# Mutating a minibinder against a lipocalin-like protein

The target was a lipocalin-like domain-containing protein from Alphaproteobacteria.

Target sequence: MTDTLAPFLGTWILDVEESDFQHGEPPRSATLRIEDEFGMVRFTMSQVTSDGETVTDSFSALPDGPETPLGKSGLVDAMRLVFQGPRNLVSEARRGGVTLMKADRELSEDGRTLTVTQTVHVPDVASYTNVSLYRRAH

Starting binder sequence: SSEKLKKLLKKAEKILEELENDPLFQEAKKEAKKNPFMRPFLSRFGLKIAIMIADAFAKELGIKDPGAVAIASMMGGKKAEKILEAAKKQKKQ

A model of the two together, with the target as the first chain:
């Protein structure tokens, strides 16, 4: 597991033009950092929104571990992180044990691009998908 | 396909139309925007999904104002708790 994580670590820059946002206005720019913090994986995203505001937030989770609680209220109350393959790292945003959103991260074979597919999912109701392409920072 | 999904989507759209002019809903969207990981819920389609979730939750809680529950869900934290408590008190008992 630790060997599988290493290729994901680092700073990733959103390629807005090559990304496919199903609905809504894409951000002007985004940077995703993936870090190993003493066994926990920390994801930090900074975005410049379409109206020019900079927003930054992070979450941490234990790969292939139990879900990590996110707080008392809100649409999502926990995050779970799981490897579904050597180049596939999936986070699940959950409420009451039900997955409402997935971020499926697929690392390219050469390790230089990261394709993130976000699916908003309500069981037996609806879903939609965004595809974000990130390139490793040089 | 189901008639149930169509009905839920129609209800969510109606609620969204009512919320779009609500200053507290605009504040909740602004607060939710601060978390870029939740950005998929901020598209019009994503907001309809969030409202469907909030409507189901409102029914479970016995709250007759699904808009208040949607606002609380997007706001989060201690503000969300206050909004939900106020919404519960608006039951006509």
């Amino acid at each position: 597991m630790t060997d599988t994580l290493a290729p994901f670590l680092g700073t990733w820059i959103l390629d807005v033009e090559e990304s496919d946002f199903q609905h809504g206005e894409p951000p002007r720019s985004a940077t995703l950092r993936i870090e190993d913090e003493f066994g926990m994986v920390r994801f930090t995203m900074s975005q410049v929104t379409s109206d020019g505001e900079t927003v930054t937030d992070s979450f941490s989770a234990l790969p292939d571990g139990p879900e990590t609680p996110l707080g008392k209220s809100g649409l999502v109350d926990a995050m779970r992180l799981v490897f579904q393959g050597p180049r596939n790292l999936v986070s699940e945003a959950r409420r009451g044990g039900v997955t409402l959103m997935k971020a499926d991260r697929e690392l390219s074979e050469d390790g230089r691009t990261l394709t993130v597919t976000q699916t908003v999912h309500v069981p037996d109701v609806a879903s939609y998908t965004n595809v974000s392409l990130y390139r490793r920072a040089h | 396909s189901s008639e149930k999904l169509k009905k839920l989507l129609k209800k969510a759209e109606k609620i969204l139309e009512e919320l779009e002019n609500d200053p507290l809903f605009q504040e909740a969207k602004k607060e939710a925007k601060k978390n870029p990981f939740m950005r998929p819920f901020l598209s019009r389609f994503g907001l309809k999904i969030a409202i469907m979730i909030a409507d189901a939750f409102a029914k479970e809680l016995g709250i007759k104002d699904p808009g208040a529950v949607a606002i609380a869900s997007m706001m989060g934290g201690k503000k969300a708790e206050k909004i939900l408590e106020a919404a519960k008190k608006q039951k006509k008992q």

Every structure and binding effect described here was predicted by computation, not measured.

## 1. F to Q at position 37

Binder F37, in a loop, lay against target residues F43 to M45 and D57 to F59. With glutamine there, predicted affinity was far lower, and the starting design remained the parent sequence. The mutant could not be placed reliably on the target, suggesting that a flexible, polar amide was a poor substitute for an aromatic anchor.

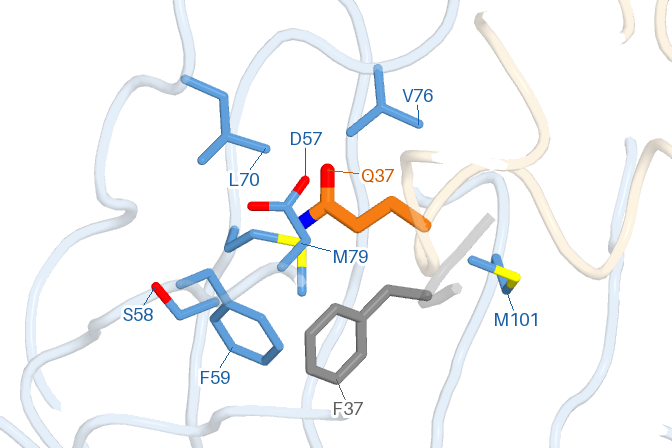
F to Q at position 37, overlaid on the parent pose near target D57, F59 and M101, with the old side chain gray, the new one orange and target residues blue. Throughout, dashed lines are the polar contacts of just the one model drawn; the text follows the consensus of the predictions, so the two can differ.

## 2. G to L at position 76

Binder G76, in another loop, only grazed target S73 and G74. Leucine was expected to hurt binding and was not kept. No dependable binding arrangement emerged; the loop may have needed glycine's small size or backbone freedom.

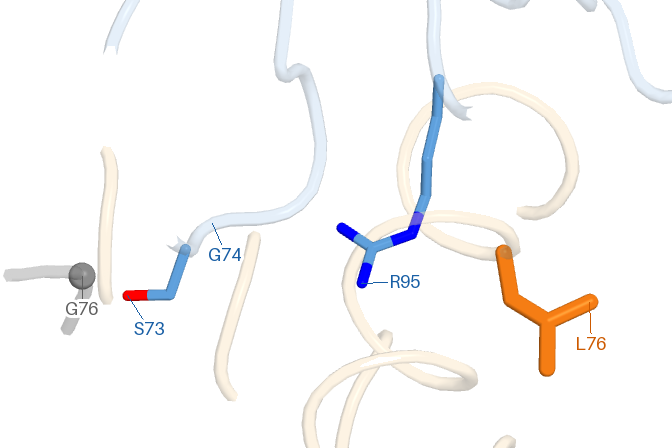
G to L at position 76, overlaid on the parent pose near target S73, G74 and R95.

## 3. G to M at position 46, I to W at 49, F to W at 57 and E to W at 81

In binder helix 3, G46 brushed target Y128, I49 met target V120 and V122, and F57 leaned on target R95. Binder E81, in helix 5, had no lasting contact. Predicted affinity was about unchanged, and the parent sequence stayed.

The binder shifted, and none of the new side chains held a steady contact, while binder L24 reached target R95 and P123. Gains elsewhere may have offset the losses, but the individual effects could not be separated.

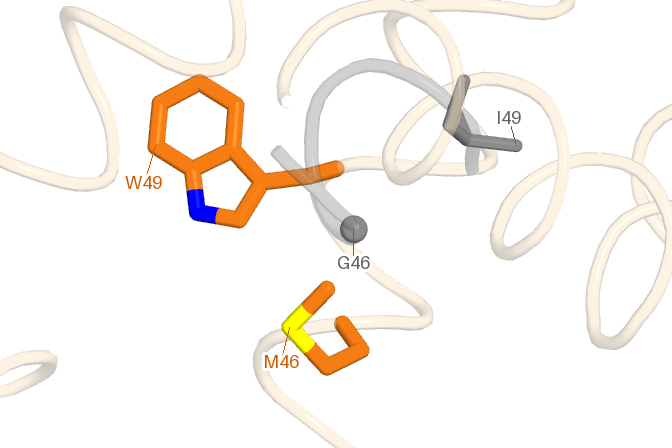
I to W at position 49 and G to M at position 46, with the old binder overlaid on the new pose.

## 4. P to A at position 36, F to E at 45, S to F at 73 and A to G at 80

Binder loop residue P36 touched target M45, Q47, V55 and D57, while F45, in helix 3, touched target H23, S127 and Y128. Binder S73, in helix 4, shared a backbone hydrogen bond with target L75, and A80, in helix 5, skimmed the target's own S73. This mutant came out far ahead in the prediction and became the parent sequence.

In a shifted pose, the backbone of binder A36 hydrogen-bonded to target D57, and binder F73 lay against target G74, L75 and R95. Binder E45 and G80 had no steady partners, while K33 gained a salt bridge to target E53. Alanine has a backbone NH that proline lacks, and phenylalanine can cover more nonpolar surface than serine. Either might have helped, but no mutation was tested alone.

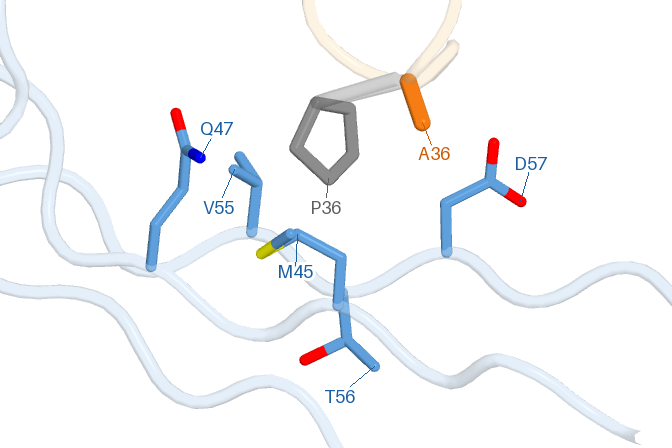
P to A at position 36, with target M45, Q47, V55 and D57.

## 5. K to N at position 33

Binder K33, in helix 2, touched target T49 and formed salt bridges with target D51 and E53. The asparagine mutant came out about level in the prediction and was not adopted. Binder N33 hydrogen-bonded to target E53, so a neutral polar group apparently sufficed beside this acidic patch.

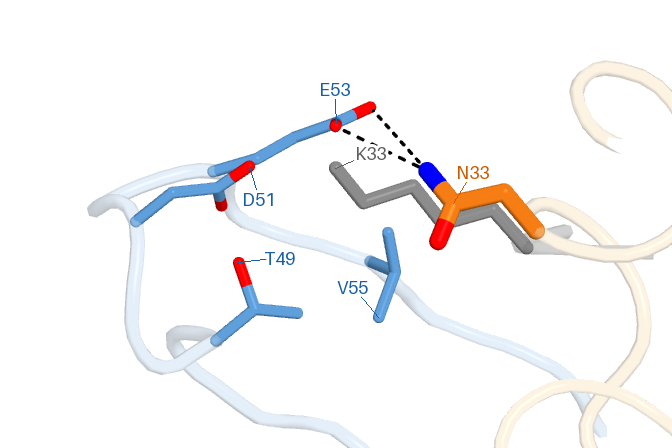
K to N at position 33, with target T49, D51 and E53.

## 6. I to V at position 53

Binder I53, in helix 3, nestled among target L75, L100 and V122. Shortening it was expected to reduce affinity sharply, so isoleucine stayed. Valine still reached target L75 and L100 but lost V122, and the binder shifted. In this sequence, the extra carbon probably helped span the hydrophobic patch.

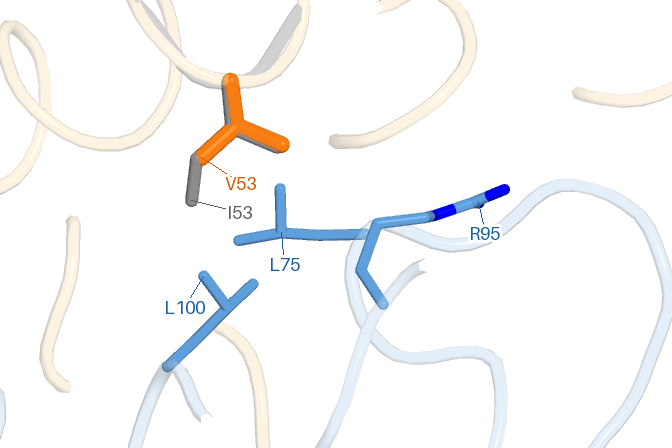
I to V at position 53 near target L75, R95 and L100, with the old binder overlaid on the new pose.

## 7. G to L at position 77

Binder loop residue G77 made only glancing contact with target S73. The leucine mutant was expected to be a much weaker binder and was dropped. Its placement on the target was uncertain, plausibly because a bulky side chain crowded the interface or distorted the loop.

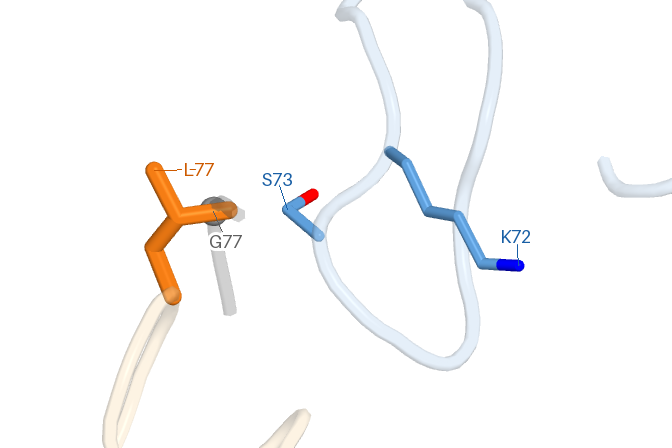
G to L at position 77, with target K72 and S73.

## 8. N to S at position 35

Binder N35, in a loop, sat just within reach of target D57. Predicted affinity was lower with serine, which was not retained. That faint contact persisted, but binder P40 lost a backbone hydrogen bond to target G24. Asparagine may have supported the loop's shape, though its own contacts did not explain the result.

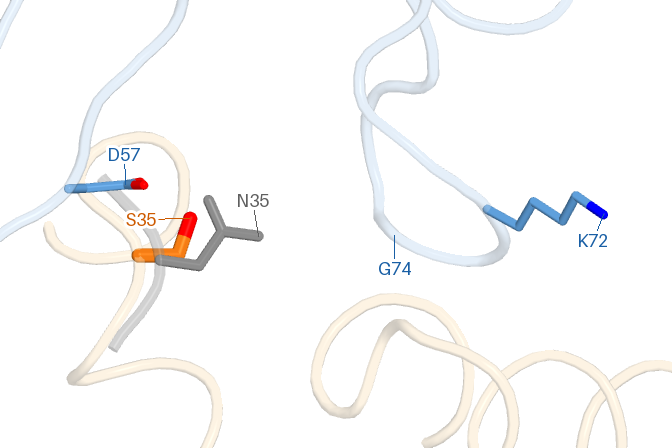
N to S at position 35, with target D57, K72 and G74.

## 9. M to D at position 52, I to V at 53, F to W at 73 and G to S at 77

In binder helix 3, M52 touched target V122, and I53 touched target L75, L100 and V122. Binder F73 covered target G74, L75 and R95, while G77 grazed target S73. Together the mutations were expected to make little difference, and none was carried forward.

Binder D52 and S77 had no steady contacts, V53 lost target V122, and W73 kept phenylalanine's partners. The pose shifted, and binder K34 formed a salt bridge with target E53. Because valine alone had been so costly in the prediction, the accompanying mutations presumably compensated, though it was unclear which.

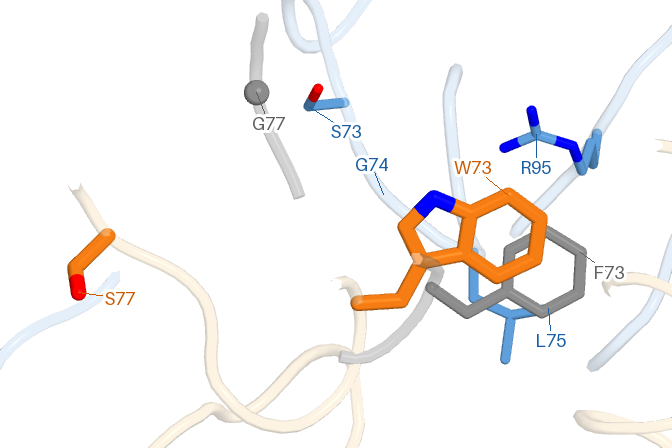
F to W at position 73 and G to S at position 77, with target S73, G74, L75 and R95.

## 10. M to V at position 38

Binder loop residue M38 rested on target L75. The valine mutant came out behind in the prediction and was set aside. Valine made no lasting target contact, probably because its short, branched side chain lacked methionine's reach.

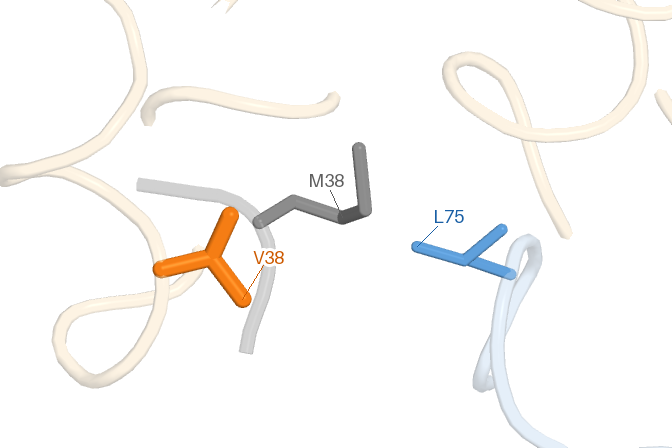
M to V at position 38, with target L75.

## 11. M to I at position 52

Binder M52 extended from helix 3 to target V122. Isoleucine left predicted affinity about the same, and the parent sequence stood. The new side chain only brushed target V122, and binder I53 lost its contact there. Close packing against that target residue therefore seemed dispensable in this mutant, so its loss may not fully explain mutant 6.

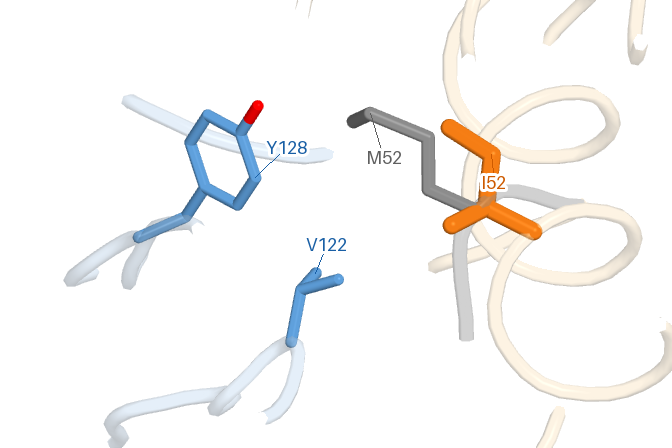
M to I at position 52, with target V122 and Y128.

## 12. L to F at position 5

Binder L5, in helix 1, lay against target V125 and A126. Phenylalanine was expected to hurt binding greatly and was rejected. The ring touched target V125 and Y128, while binder P40 lost its backbone hydrogen bond to target G24. The added bulk may have disturbed the binder's seating, although these contacts hardly explained so large an effect.

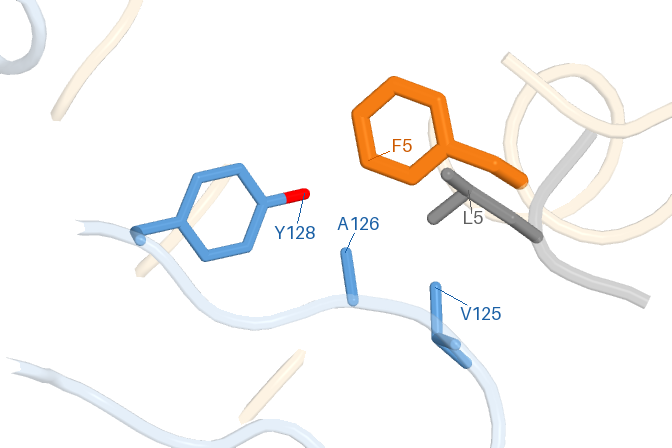
L to F at position 5, with target V125, A126 and Y128.

## 13. F to I at position 41

Binder loop residue F41 bridged target L75 and V120. Isoleucine was expected to reduce affinity, so phenylalanine remained. The new side chain kept target V120 but traded L75 for Y128. Hydrophobicity alone was apparently insufficient, and the longer, flat ring probably fitted the gap better.

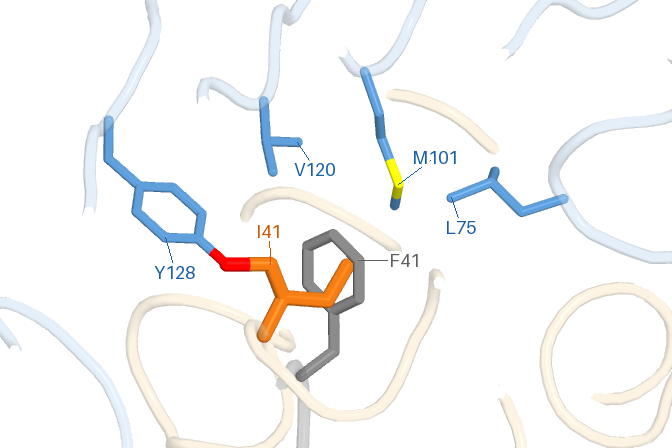
F to I at position 41, with target L75, M101, V120 and Y128.

## 14. R to L at position 39

Binder loop residue R39 ran along target Q47 and V55 without forming a salt bridge. Leucine was expected to enhance affinity and entered the parent sequence. It kept both partners, and the backbone of binder K34 gained a hydrogen bond to target K72, although binder K33 lost its salt bridge to target D51. Leucine likely supplied similar packing without the cost of partly burying a charge.

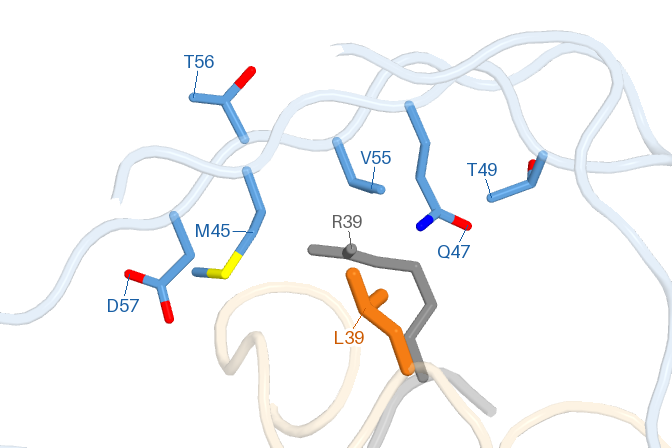
R to L at position 39, with target M45, Q47, V55 and D57.

## 15. F to M at position 73

Binder F73, in helix 4, covered target G74, L75 and R95 and shared a backbone hydrogen bond with L75. The methionine mutant was expected to be a weaker binder and was not kept. It preserved the hydrogen bond and the contacts with target L75 and R95 but lost G74. A broad ring probably suited the flat backbone around that glycine better than a flexible chain did.

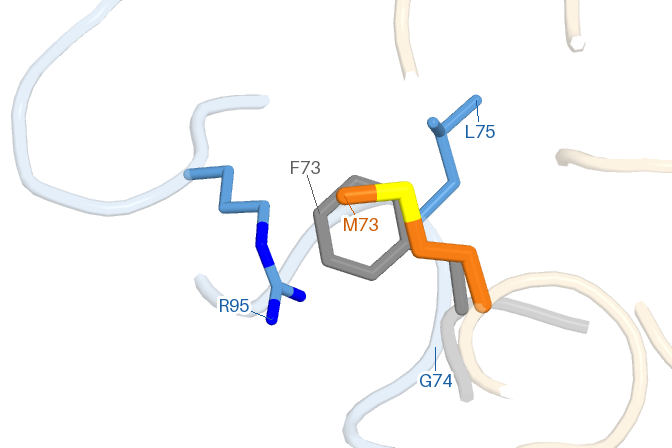
F to M at position 73, with target G74, L75 and R95.

## 16. L to E at position 9

Binder L9, in helix 1, had only marginal contact with target Y128. Predicted affinity was higher with glutamate, which was carried forward. Binder E9 was just as peripheral, but K4 and L5 gained contacts with target V125. The benefit was probably indirect, perhaps through a better-seated helix.

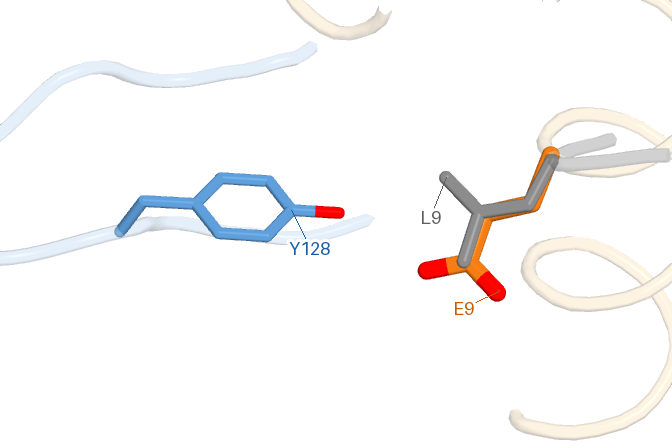
L to E at position 9, with target Y128.

## The best design and what the target favors

Mutant 16 was the best overall and came out far ahead of the start in the prediction, with a confidently modelled interface. It combined the four mutations of mutant 4 with R to L at position 39 and L to E at position 9.

Final binder sequence: SSEKLKKLEKKAEKILEELENDPLFQEAKKEAKKNAFMLPFLSREGLKIAIMIADAFAKELGIKDPGAVAIAFMMGGKKGEKILEAAKKQKKQ

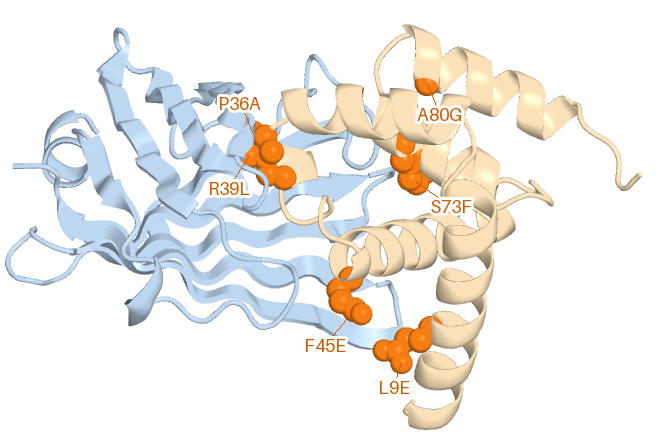
The final complex, with the target pale blue, the binder pale orange and side chains that differ from the start shown as orange spheres.

The predictions favored a hydrophobic center with enough reach. Aromatic binder F37 ended up against target F59, L70, V76, A93 and M101. Around target L75, the preferred binder side chains were a long methionine at 38, aromatic rings at 41 and 73, and isoleucine at 53.

Toward the edges, they favored leucine at binder positions 5 and 39, glutamate at 9 and asparagine at 35. Alanine at 36, glutamate at 45 and glycine at 80 were supported only as part of a group, while positions 33 and 52 tolerated the substitutions tried.

The changes to avoid, according to the predictions, were glutamine at binder position 37, leucine in place of the loop glycines at 76 and 77, a bulky ring at 5, and smaller side chains introduced singly around target L75.